Student: How does a small protein grip a surface that mixes acidic, basic and oily side chains? It has to cover the oily parts without stranding charges away from water. Here the target is a thioredoxin-dependent peroxiredoxin from a Chloroflexota bacterium.

The target sequence: MDLRLDVGDTAPDFQVPSTGGGDFSLADGVTAGRVLLAFYPKSFTSGCTHEMEVLRFLHPRFAGAGVSILGVSVDNLQTQQRFKKTLGLPFELLADDQTAAQALDCLRDSGKAERDVYVIGPGRRIEFAIHKLDPRNEDQYRQLLDAVNADTEGL

The starting 68-residue minibinder: SLVDQFTPEQRRRYRTYLRETRLFLARARREGNVELAAIVQYMIRNAARDVFPGDEYEEEIPVAELLQ

Tutor: Every structure here is computed, and every verdict on binding is a prediction from a modelled interface, not a measurement. Each candidate mutates the template, the best binder so far, and is compared with it.

Student: What does N33Q/Y42Q/I61M do? Binder N33 hydrogen-bonds to the backbone of target T86, binder Y42 has no stable partner, and binder I61 lies against target F44 and T45.

Tutor: It ranks far lower. Q33 only grazes target T86, and M61 loses both the packing and a backbone hydrogen bond to target F44. Either loss could contribute.

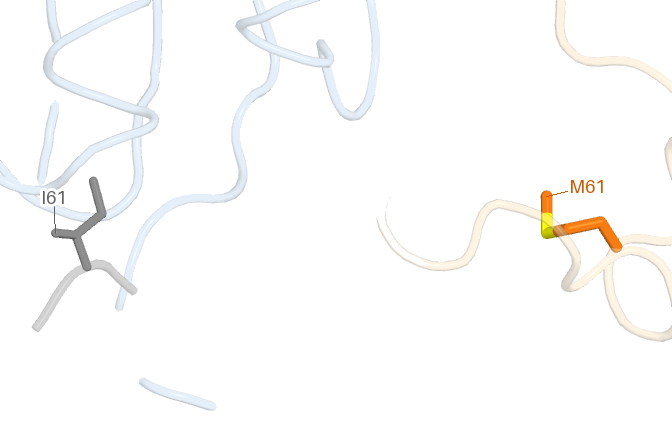
I61M, old side chain gray and new orange, with no target residue (blue in other close-ups) near enough to draw. Dashes in these pictures mark polar contacts in a single prediction; some don't hold up in repeat predictions, and the text doesn't count them.

Student: And F24K/I39T/Y57K? Binder F24 rests on target H50, E53 and V54, binder I39 on target F44, and binder Y57 on target G47 and P135.

Tutor: This candidate falls far below the template, with no reliable placement on the target. Giving up so much nonpolar surface is a plausible cause.

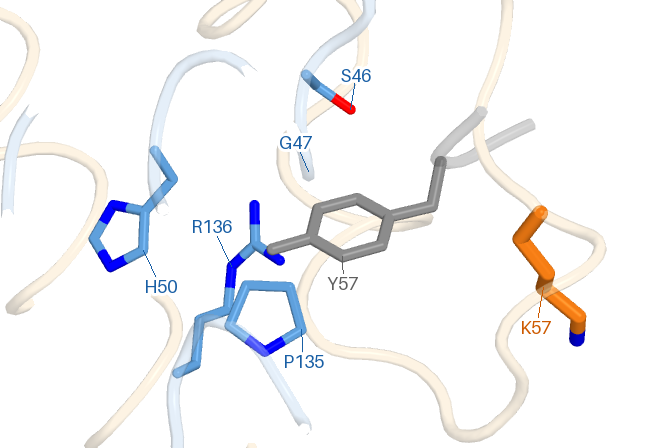
Y57K with target G47, H50 and P135.

Student: Binder loop residue E59 merely brushes target F44, T45 and S46. What about E59P?

Tutor: The ranking hardly moves. P59 makes a backbone hydrogen bond with target S46, but the template stays.

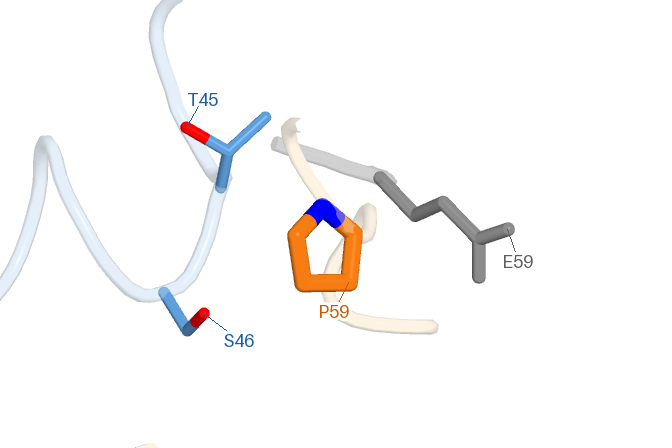
E59P beside target T45 and S46.

Student: How does R12E/R27M/E59Y fare? Of these binder positions, only R27 is well engaged, forming a salt bridge to target E53 and leaning on target R56.

Tutor: It ranks far lower, and its pose is uncertain. The missing bridge may matter, though the mutations cannot be separated.

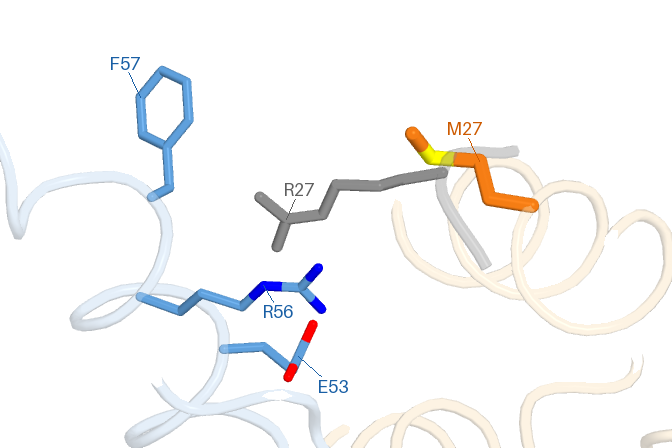
R27M overlaid on the template pose, near target E53, R56 and F57.

Student: What of E35I/E59S/I61E? Binder E35 pairs with target R82, while binder E59 and I61 lie along target F44 and T45.

Tutor: It ranks lower. The binder shifts, I35 just skims target T86, and S59 and E61 scarcely reach target T45. Isoleucine cannot keep the salt bridge, and glutamate probably suits the target's F44 ring poorly.

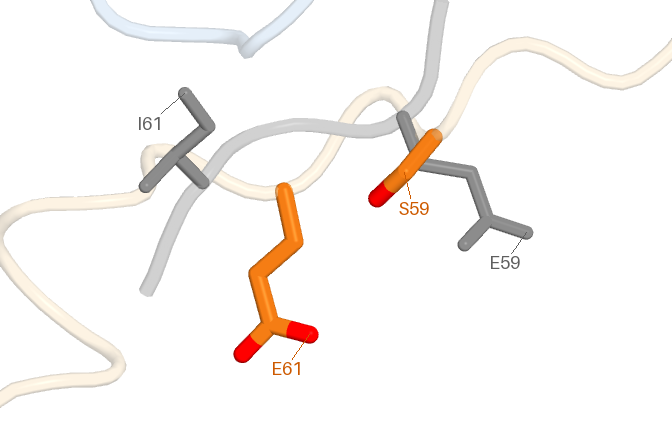
I61E and E59S, with no target residue near enough to draw.

Student: Consider E31R/E35T/Y42L. Binder E31 and E35 form salt bridges with target R56 and R82 respectively.

Tutor: That ranks far lower, without a trustworthy pose. Both acids are gone, and the new arginine might repel target R56.

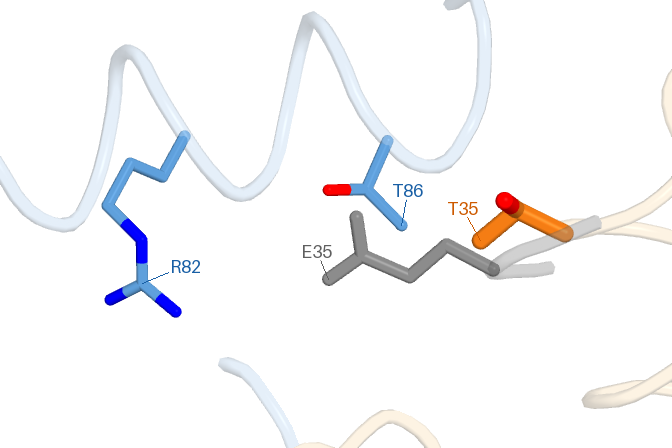
E35T with target R82 and T86.

Student: And E31D, which shortens the acid facing target R56?

Tutor: It ranks about level. The bridge disappears, while binder R27 gains a hydrogen bond to the backbone of target L87. That bridge therefore looks dispensable.

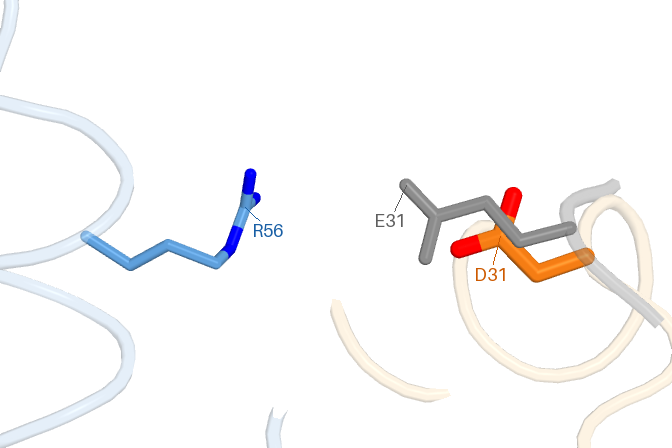
E31D with target R56.

Student: What if E59R reverses the charge that grazes target T45?

Tutor: The rank is essentially unchanged. R59 bonds to target S46 through the backbone, as proline does, while binder E58 loses its bridge to target R115. Position 59 seems not to need an acid.

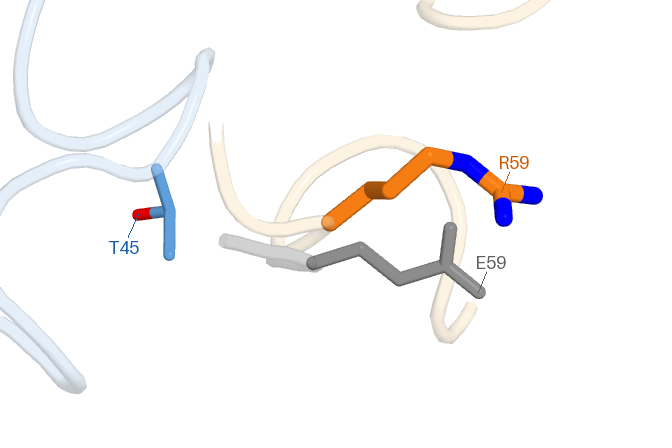
E59R next to target T45.

Student: How about D50E/E59I/E60H? Besides the loosely placed E59, it changes binder D50, hydrogen-bonded to target S46 and R136, and binder E60, which touches target K42.

Tutor: It lands far lower, and no dependable pose emerges. Lengthening D50 could upset its hydrogen bonds, but that is conjecture.

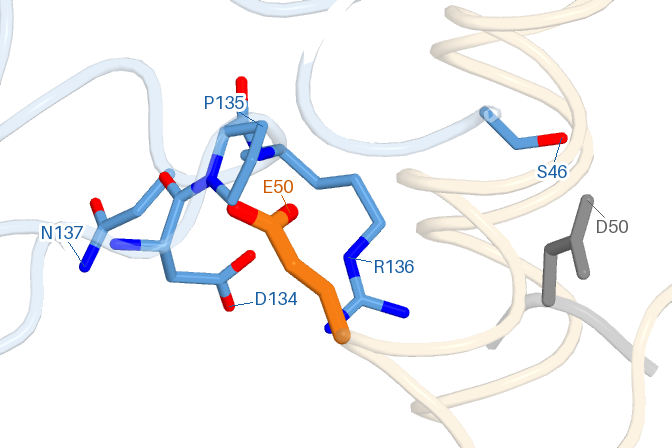
D50E overlaid on the template pose, near target S46, D134 and R136.

Student: Does E59D matter, given how lightly binder E59 meets the target?

Tutor: It ranks lower. D59 has no lasting contact, the pose moves, and bridges to target R56 and R115 are lost. Perhaps aspartate favors a different loop shape.

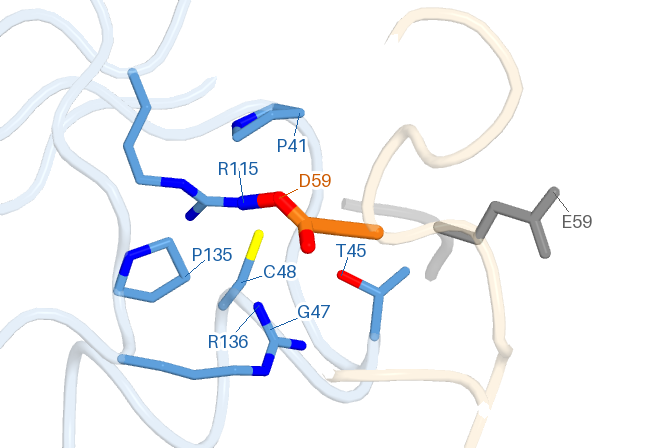
E59D with target T45, G47 and R115.

Student: And Y42T, at a position in the binder's second helix with no consistent target contact?

Tutor: The candidate ranks lower. T42 is equally unengaged, yet binder I61 stops packing against target F44 and T45, while binder E60 gains a bridge to target K42. The effect is presumably indirect.

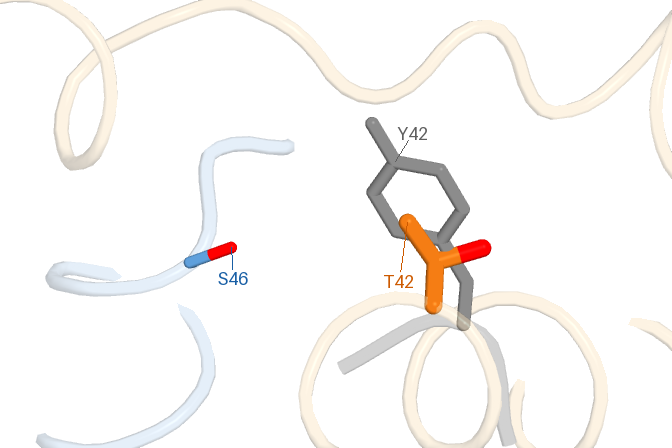
Y42T with target S46.

Student: What comes of R27F/E58F/E60I? Binder R27 pairs with target E53, binder E58 with target R108 and R115, and binder E60 rests on target K42.

Tutor: A far lower rank, with the placement unresolved. Oily side chains probably compensate poorly for those salt bridges.

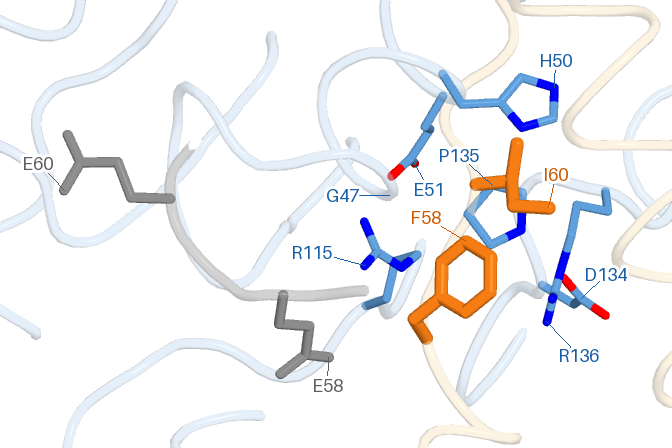
E58F and E60I overlaid on the template pose, near target G47, R115 and R136.

Student: Binder Y57 touches target G47 and P135, with a backbone hydrogen bond to the former. What does Y57R do?

Tutor: It roughly ties with the template. R57 holds no steady contact, so the tyrosine's contribution appears small.

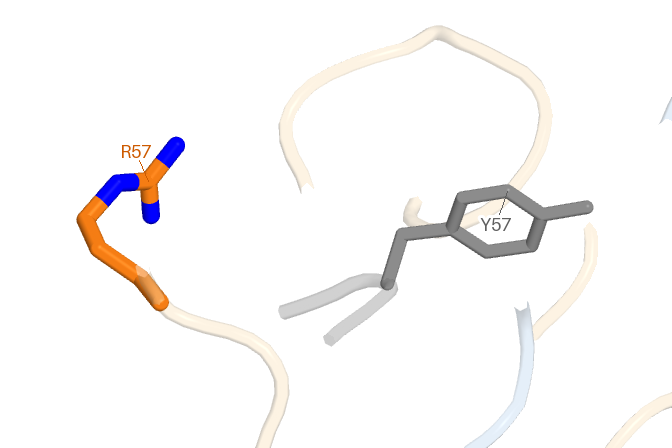
Y57R, with no target residue close enough to show.

Student: And L36I/E59T/E60D? Binder L36 sits against target L87, binder E59 skims target T45, and binder E60 meets target K42.

Tutor: It ranks far lower. Without a credible pose, contacts cannot explain why, although two of the mutations look chemically mild.

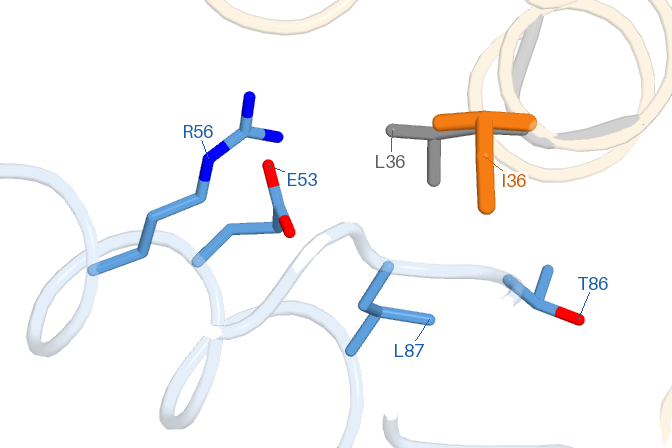
L36I overlaid on the template pose, near target T86 and L87.

Student: In the binder's first helix, E20 hydrogen-bonds to target H50 and sits near target E138. How does E20W do?

Tutor: It ranks higher and replaces the starting design as the template. W20 packs against target H50, V54, F57 and L155 and hydrogen-bonds to target E138, while binder L23 now reaches target F57. The likely gain comes from covering a nonpolar patch and removing repulsion between two acids.

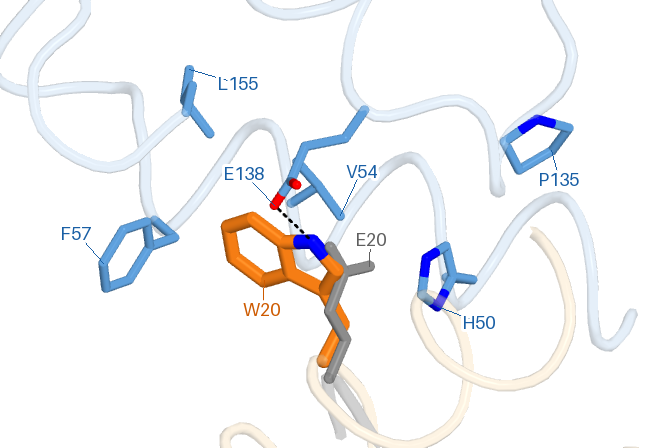
E20W among target H50, V54, F57, E138 and L155.

Student: What about R13Q? Binder R13 forms a salt bridge with target D134 and lies against target R136.

Tutor: There is no real change in rank, so R13 stays. Q13 hardly reaches target D134. Losing the bridge may be offset by removing a positive charge beside target R136.

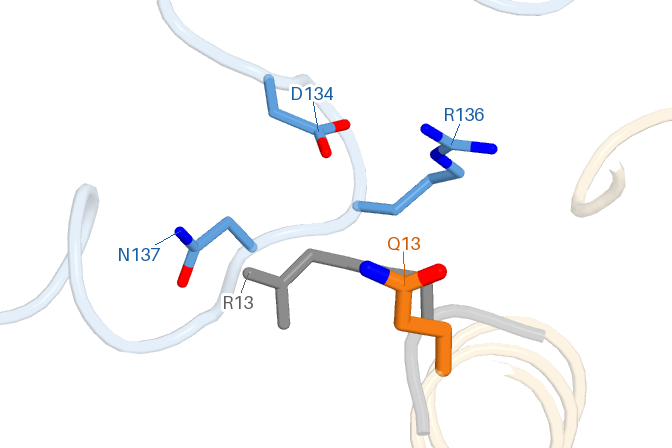
R13Q with target D134, R136 and N137.

Student: And T7S/V40H/E59P? Binder T7 and V40 have no regular target partners, and binder E59 has only glancing ones.

Tutor: This ranks higher, and all three mutations join the template. H40 packs against and hydrogen-bonds to target E53, P59 bonds to the backbone of target S46, and S7 remains unengaged. Binder Y57 loses its bond to target G47. Since E59P alone is neutral in the starting design, H40 is a plausible contributor, but no candidate isolates it.

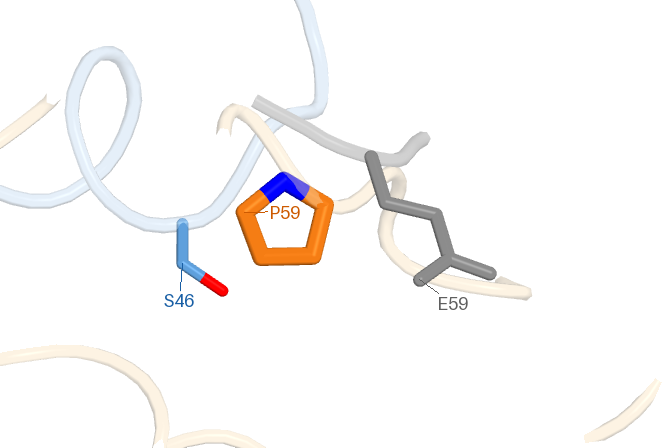
E59P beside target S46.

Student: What does T21L/Y57D/V63I give? Binder T21 brushes target H50, binder Y57 now lacks a stable contact, and binder V63 rests on target F44.

Tutor: It ranks higher and becomes the template. D57 forms salt bridges with target R108 and K112, while L21 and I63 keep their predecessors' partners. Binder F24 gains packing on target H50 and F57, though binder D50 loses its bond to target S46. Matching an acid to the basic loop probably helps, but the credit belongs to the set.

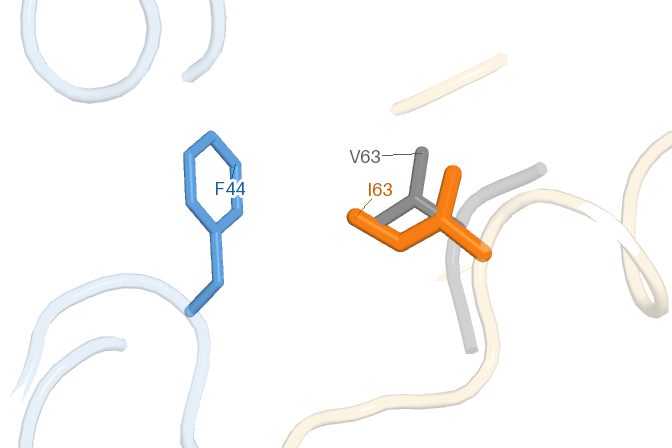
V63I against target F44.

Student: Which design is best overall?

Tutor: The one carrying T7S/E20W/T21L/V40H/Y57D/E59P/V63I. It ranks far higher than the start, and its interface is predicted with confidence.

Its sequence: SLVDQFSPEQRRRYRTYLRWLRLFLARARREGNVELAAIHQYMIRNAARDVFPGDEDEPEIPIAELLQ

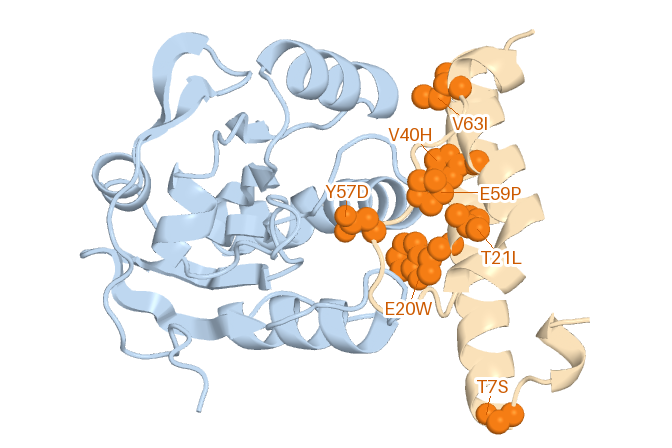
The final complex, target pale blue and binder pale orange, with side chains that differ from the start as orange spheres.

Student: So what does this target want from a binder?

Tutor: The predictions favor an aromatic center, with binder W20 and F24 covering target H50, V54 and F57, and binder Y17 against target H50 and R136. Nonpolar side chains extend it: binder M43 on target T49 and H50, binder L36 on target L87, and binder I61 and I63 on target F44.

Around that, they favor complementary polar groups: binder R27 and H40 at target E53, binder R19 at target E138, and binder loop acids D57, E58 and E60 facing target R108, K112, R136 and K42. Binder positions 13 and 31 tolerate the single mutations tried, and 59 accepts proline or arginine.

They disfavor glutamate at binder position 20, aspartate at 59 and threonine at 42. Putting charges in place of the nonpolar contacts, or removing several salt bridges together, also looks unwise, though that evidence comes only from combined mutations.